Scientist: A proline near the start of a helix, beside a strand, marks this site on an Asp23/Gls24 family protein from Actinomycetes.

The target, possibly a single domain, is: MPLPPPAERGATVIPDRVVARIATRVARTALARRAAPPRGGHPEAVAPPDASAATRGGTTRLHLAVDLPYPTDIPGVSLDIQRDVAERVTELTGLPVTEVTVTVRRLVPKAGFARGRVQ

The starting nanobody is: QVQLVESGGGLVQAGGSLRLSCAASGRSISDYAIGWFRQAPGKEREIVGAIIPALNILYYADSVRGRVTISRDYAQNTVYLQMNSLKPEDTAVYYCAAASLSNANGMPRIEAYAYWGQGTQVTVSS

Predicted starting complex, target first:
């Protein structure tokens, strides 16, 4: 809660790297709620998400890179994550988020799921 | 319904860049998942990447990750494939294809795509 030094108050309010760190943490929590394996998410199920941010003119664009279990509702889970991240980042930073792009890095087959029966 | 026309193919030297366009007509690209595929001589058609434009959801095949970017322009009803650091192995006919949003879970798989363009040739010389 301490204010930044006076020289910084007139320039950039929140660096892109800080916004990205917040987005990564929020995405991790959102993904865990929606795609967590029953066994507590041990090891090979889903790698942690990565995030980047670009702030220009007082608004922020976010990019999230995620792994998703398969089969899953790819559009539905992705939309939920996009919404959660946008809302929480705006809440924590005061920056409007104008775009959240999701790149699905990998589709990780669920344990016991046969490859030829993916739906 | 939706008609797709690829353009932008041609001859390029290894290490070069090329941008392909997939112009859609009849329906908005916002109604579909749009995939880019390629087929090299004697090989099966394979996915390069895909986008769900309305949702800003992207997928890239491992073989091209880091070298390609897919984007869209709603005003021109067009999806683009930007390819960089091209290699002779990228020589192929490139196709764009559309899958209805009800099949969007199949976006990485060729079987989900019902509407196809005629393709554009990309040749990468060494």
């Amino acid at each position: 809660m301490p204010l930044p030094p006076p020289a910084e108050r007139g320039a950039t309010v929140i660096p892109d790297r800080v916004v990205a760190r917040i987005a990564t943490r929020v995405a991790r929590t959102a993904l865990a709620r929606r795609a967590a394996p029953p066994r507590g998410g041990h090891p090979e199920a889903v790698a942690p998400p990565d995030a980047s941010a670009a702030t220009r003119g007082g608004t922020t664009r976010l990019h999230l890179a995620v792994d998703l279990p398969y089969p899953t509702d790819i559009p539905g889970v992705s939309l939920d994550i996009q919404r959660d991240v946008a809302e929480r980042v705006t809440e924590l930073t005061g920056l409007p988020v104008t775009e959240v792009t999701v790149t699905v890095r990998r589709l990780v087959p669920k344990a016991g799921f046969a490859r030829g029966r993916v739906q | 319904q939706v008609q797709l026309v690829e353009s932008g193919g041609g001859l390029v030297q290894a290490g070069g860049s090329l941008r392909l366009s997939c112009a859609a007509s009849g329906r908005s690209i916002s109604d579909y998942a749009i995939g880019w595929f390629r087929q090299a001589p004697g090989k099966e058609r394979e996915i390069v990447g895909a986008i769900i434009p309305a949702l800003n959801i992207l997928y890239y095949a491992d073989s091209v990750r880091g070298r390609v970017t897919i984007s869209r322009d709603y005003a021109q009803n067009t999806v683009y494939l930007q390819m960089n650091s091209l290699k002779p192995e990228d020589t192929a006919v490139y196709y764009c294809a559309a899958a209805s949003l009800s099949n969007a879970n199949g976006m990485p798989r060729i079987e989900a795509y019902a509407y196809w363009g005629q393709g554009t040739q990309v040749t990468v010389s060494s």

With each chain numbered sequentially, how do they meet?

Colleague: The binder's CDR2 pairs backbones with target strand residues V102 and V104, and leans on helix residues S78, L79 and that proline, P75. CDR3 reaches the target's D73, I74, P75 and L107. These structures and all changes in binding are computed, not measured.

Scientist: After S100→G, P108→M and R109→L in CDR3, does the binder attach better?

Colleague: Yes, it is predicted to. Binder P108 touches only target L107, whereas methionine also reaches Y70 and I74, plausibly because its flexible, nonpolar chain suits that hydrophobic patch. Binder position 100 makes no lasting contact and 109 only grazes target Y70, before and after. The credit can't be divided, and all three enter the working design.

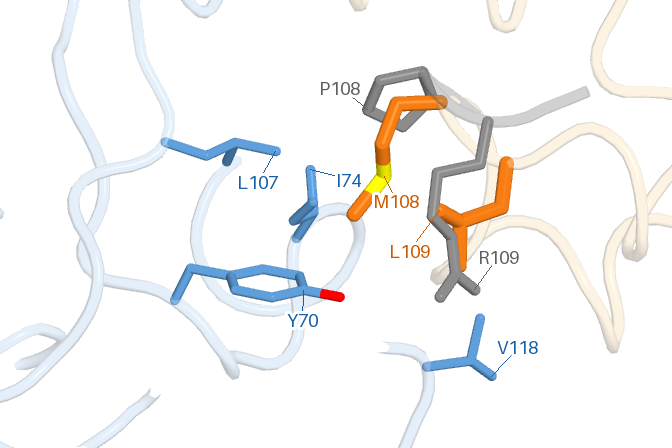
P108→M and R109→L near target Y70, I74 and L107, with old side chains gray, new ones orange and target residues blue. Throughout, dashed lines are the polar contacts of just the one model drawn; the text goes by what most predictions agree on, which may be fewer bonds.

Scientist: Would Y59→I, A104→P and E111→D be a step backward?

Colleague: Yes, predicted binding worsens greatly. Binder Y59 rests on target V104 and L107, but isoleucine keeps only V104. The new proline settles against target P75, and position 111 stays uninvolved. Binder M108 loses target I74 and L107, and binder N105 loses D73, so a smaller side chain or a stiffer loop may displace CDR3.

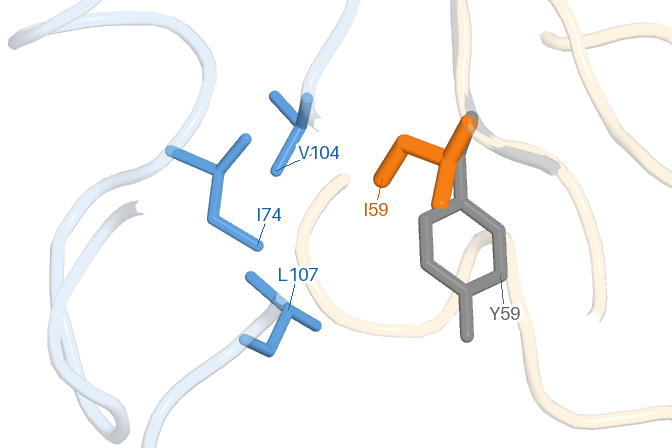
Y59→I beside target I74, V104 and L107.

Scientist: Does binding get worse or better with I52→L, I57→N and L58→D?

Colleague: Much worse, by prediction, with no reliable pose. In the working design, I52 skims target P75, I57 lies against S78, and L58 covers T103 while its backbone bonds to V102 and V104. Polar replacements at 57 and 58 may be costly to bury.

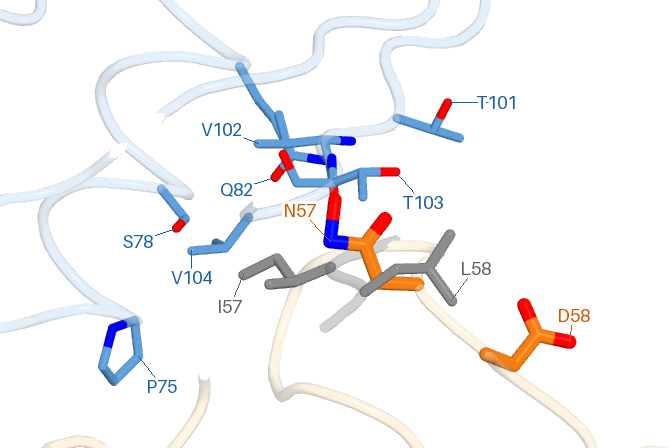
I57→N and L58→D among target S78, V102, T103 and V104.

Scientist: Does N56→Y make it attach better?

Colleague: No, the model has it attaching less well. Both residues touch target T101 and share a backbone hydrogen bond with V102, so the contacts don't explain the loss.

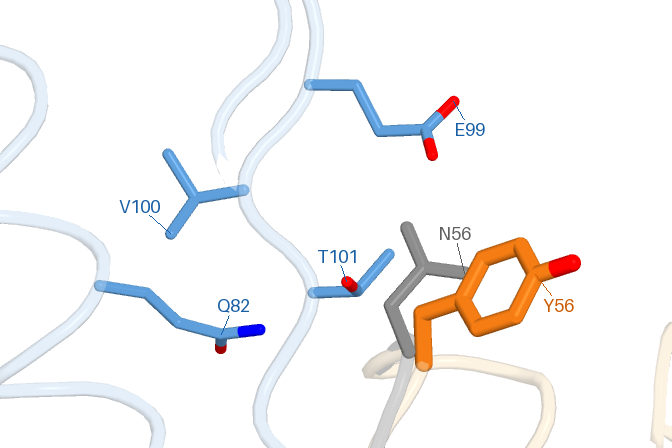
N56→Y near target Q82, E99 and T101.

Scientist: Is Y59→R a step backward?

Colleague: Yes, a large predicted one, and no trustworthy pose emerges. The tyrosine ring lies on target V104 and L107, a nonpolar surface that probably offers nothing to offset arginine's charge.

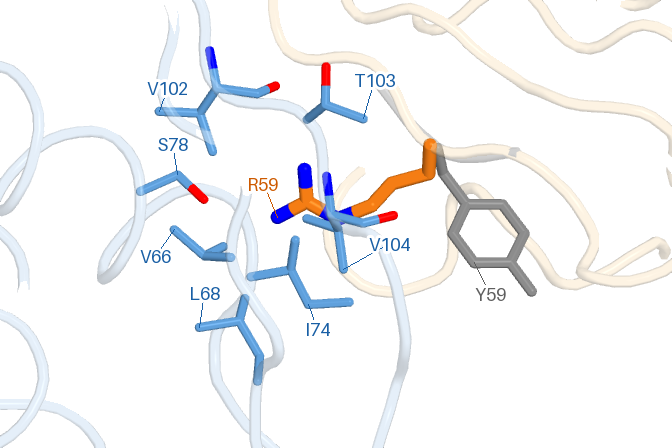
Y59→R, overlaid on the earlier pose, near target I74, V102 and V104.

Scientist: Worse or better with N105→Y?

Colleague: Worse, the prediction says. The binder's asparagine hydrogen-bonds to the backbone of target T72 and I74 and nestles against D73 and P75. Tyrosine loses the bonds and only brushes D73 and P75. A small amide seems to suit the exposed backbone where the helix begins.

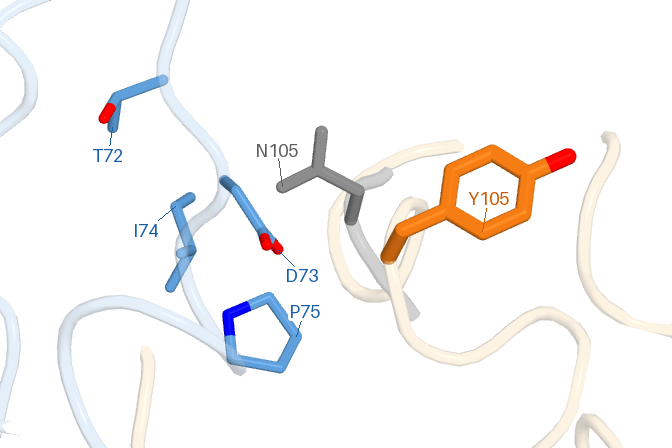
N105→Y beside target T72, D73, I74 and P75.

Scientist: With I57→Y, L58→F and N105→V, does it attach better?

Colleague: No, far less well in the model, which cannot place it with confidence. Valine has no amide for the bonds to target T72 and I74, and the rings replace residues that touch S78 and T103. Lost bonding or crowding could be responsible.

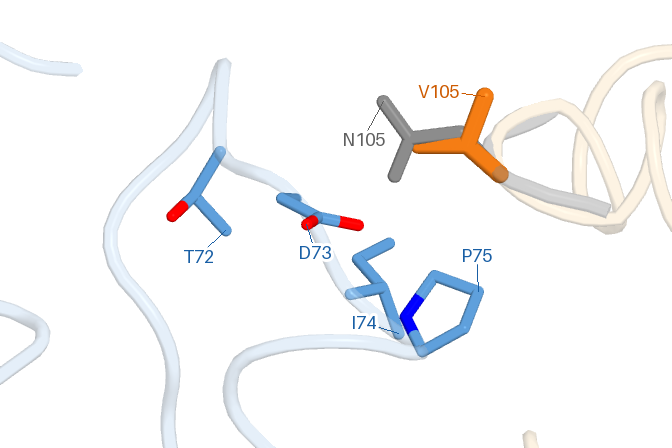
N105→V, overlaid on the earlier pose, beside target T72, I74 and P75.

Scientist: Would I57→L set the binder back?

Colleague: No, it is a predicted step forward, and joins the working design. Leucine keeps target S78 and adds V102, while binder L55 gains P75. Branching farther from the backbone seems to let the same atoms bridge helix and strand.

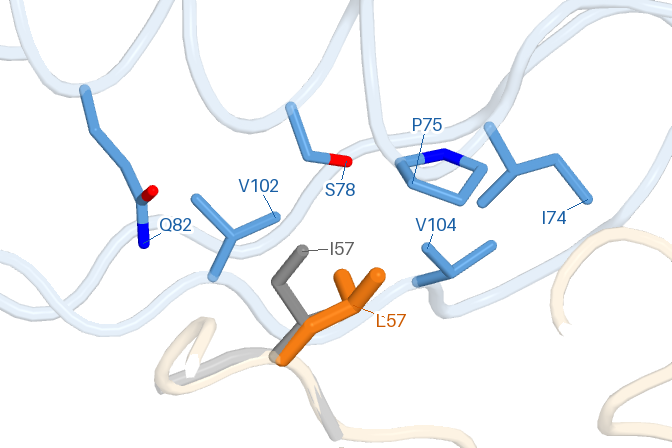
I57→L among target P75, S78 and V102.

Scientist: Which way does binding go with N56→Y, L58→F and A99→L?

Colleague: It is expected to get much worse. The backbone pairing survives, Y56 adds target E99 and T101, and F58 adds T101. Binder M108 trades target Y70 for V104. These contacts don't explain the drop. Binder position 99 has no steady hold on the target either way, so leucine there might disturb the nanobody itself.

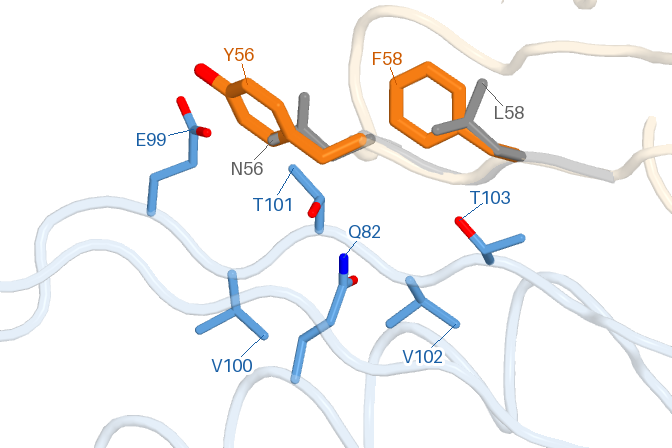
L58→F and N56→Y along target E99, T101 and T103.

Scientist: Does the mutant with N56→E, L57→F and L109→K attach better?

Colleague: No, predicted binding falls sharply, with no dependable pose. Phenylalanine may overfill leucine's place between target S78 and V102. Glutamate, replacing an asparagine paired with V102, could be repelled by target E99. The replaced L109 only grazes target Y70.

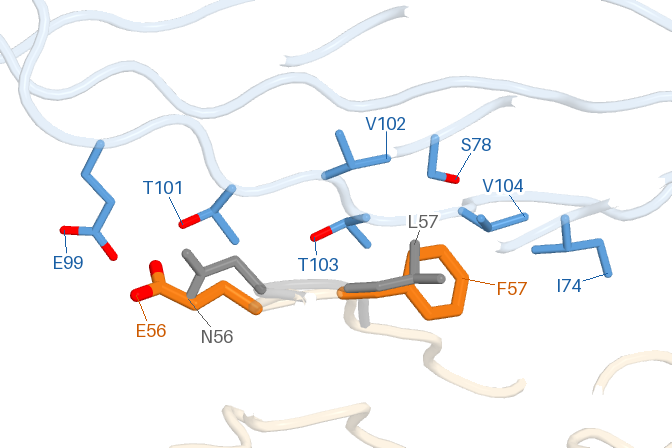
L57→F and N56→E, overlaid on the earlier pose, near target S78, E99 and V102.

Scientist: Would N56→Y, M107→F and L109→Q be a step backward?

Colleague: No, a step forward in the model, and all three are kept. Y56 holds the bond to target V102 and touches T101. F107 brushes target V104 as well as I74, and position 109 shifts its faint contact from Y70 to V118. Binder N105 gains packing on I74 and M108 swaps Y70 for V104, while Y59 loses V104. Since N56→Y alone fares worse earlier, the CDR3 changes may supply the gain.

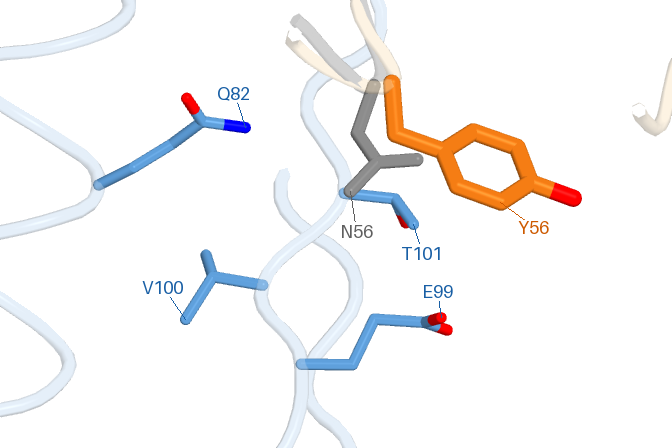
N56→Y beside target Q82, E99 and T101.

Scientist: Is binding worse or better with L57→A?

Colleague: Far worse, as computed, and the pose becomes uncertain. Leucine now touches target S78, V102 and V104. Alanine's methyl group presumably leaves a hollow between helix and strand.

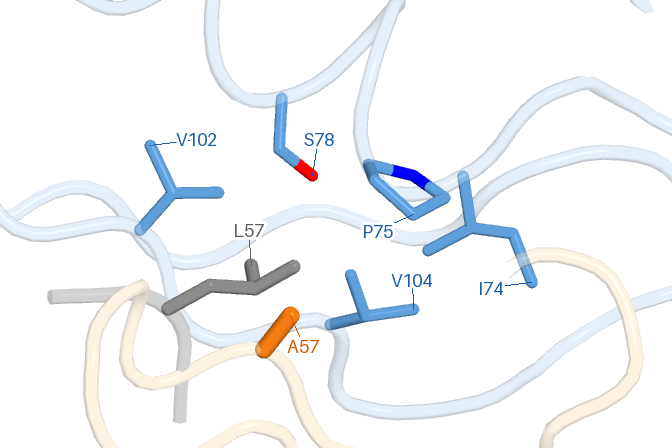
L57→A facing target S78, V102 and V104.

Scientist: After L57→H, L58→S and F107→G, does it attach better?

Colleague: No, it is predicted to attach much less well, without a credible pose. Histidine brings a polar ring to target V102 and V104, serine offers little to cover T103, and glycine removes the side chain that skims I74 and V104. Any of these could matter.

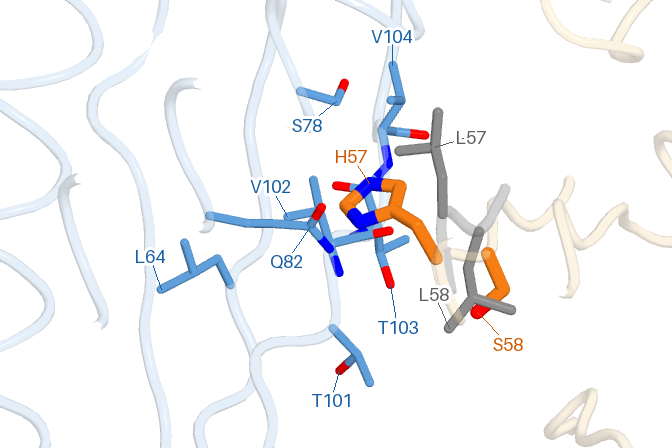
L57→H and L58→S, overlaid on the earlier pose, near target S78, V102 and T103.

Scientist: Are L55→I, Y56→W and F107→Y a step backward?

Colleague: Yes, a big one by prediction, leaving no well-defined complex. Binder L55 sits on target P75 and L79, its backbone bonding to Q82, and isoleucine's earlier branch may spoil that fit. Tryptophan adds bulk by target T101, and tyrosine adds a hydroxyl near I74 and V104, so the cause stays open.

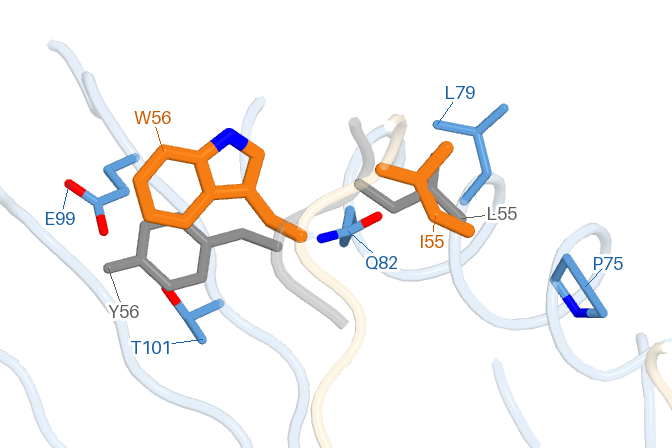
L55→I and Y56→W near target P75, L79, Q82 and T101.

Scientist: And worse or better with Y56→N, L58→F and G100→S?

Colleague: Better, the model says, so these are kept. N56 retains its contacts with target T101 and V102 and gains a bond from its backbone to Q82. F58 preserves the strand pairing and spreads over T101 as well as T103, where a flat ring may suit the threonines' methyl groups. Binder S100 makes no lasting contact, and N105 gains target P75. F58 also appears in losing mutants, so its own share is unproven.

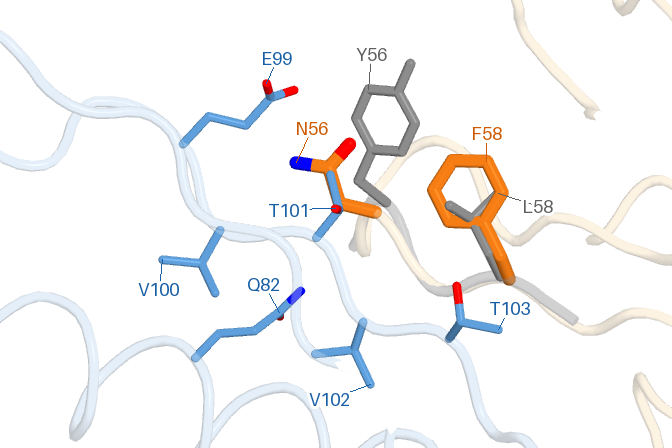
L58→F and Y56→N along target Q82, T101, V102 and T103.

Scientist: Where does that leave the binder?

Colleague: That mutant is the best overall, predicted to bind far better than the start, with a confidently modelled interface. It carries I57→L, L58→F, M107→F, P108→M and R109→Q, while positions 56 and 100 are back to their original residues.

Its sequence is: QVQLVESGGGLVQAGGSLRLSCAASGRSISDYAIGWFRQAPGKEREIVGAIIPALNLFYYADSVRGRVTISRDYAQNTVYLQMNSLKPEDTAVYYCAAASLSNANGFMQIEAYAYWGQGTQVTVSS

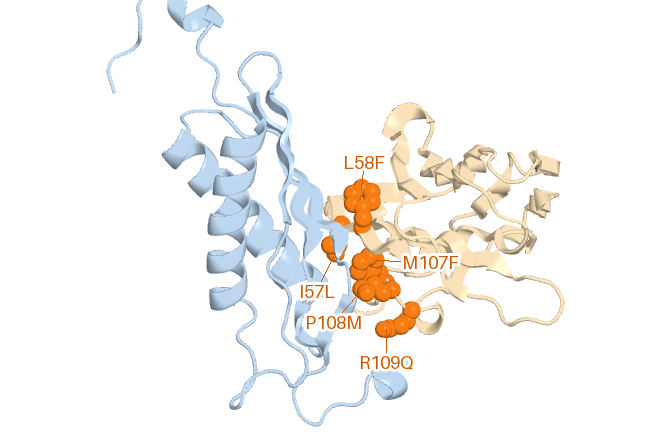
The final complex, target pale blue and binder pale orange, with side chains that differ from the start as orange spheres.

Scientist: What does this target want from a binder?

Colleague: The predictions favor a CDR2 whose backbone at 56 and 58 pairs with target V102 and V104, with nonpolar side chains around it. They favor leucine at 55 against the helix, leucine at 57 between helix and strand, and leucine or phenylalanine at 58 over T103. Asparagine suits 56, though tyrosine can be accommodated. From the framework, Y60 also covers target T103 and R65 bonds to the backbone of target R105. In CDR3, the preference is for asparagine at 105, bonding to the target's backbone at T72 and I74, and methionine at 108 against target V104 and L107.

Single mutations argue against shrinking 57, putting arginine in place of Y59, or swapping the amide at 105 for a bulky ring. Polar or aromatic residues at 57 and small polar ones at 58 also look unfavorable, though that evidence comes only from combined mutations.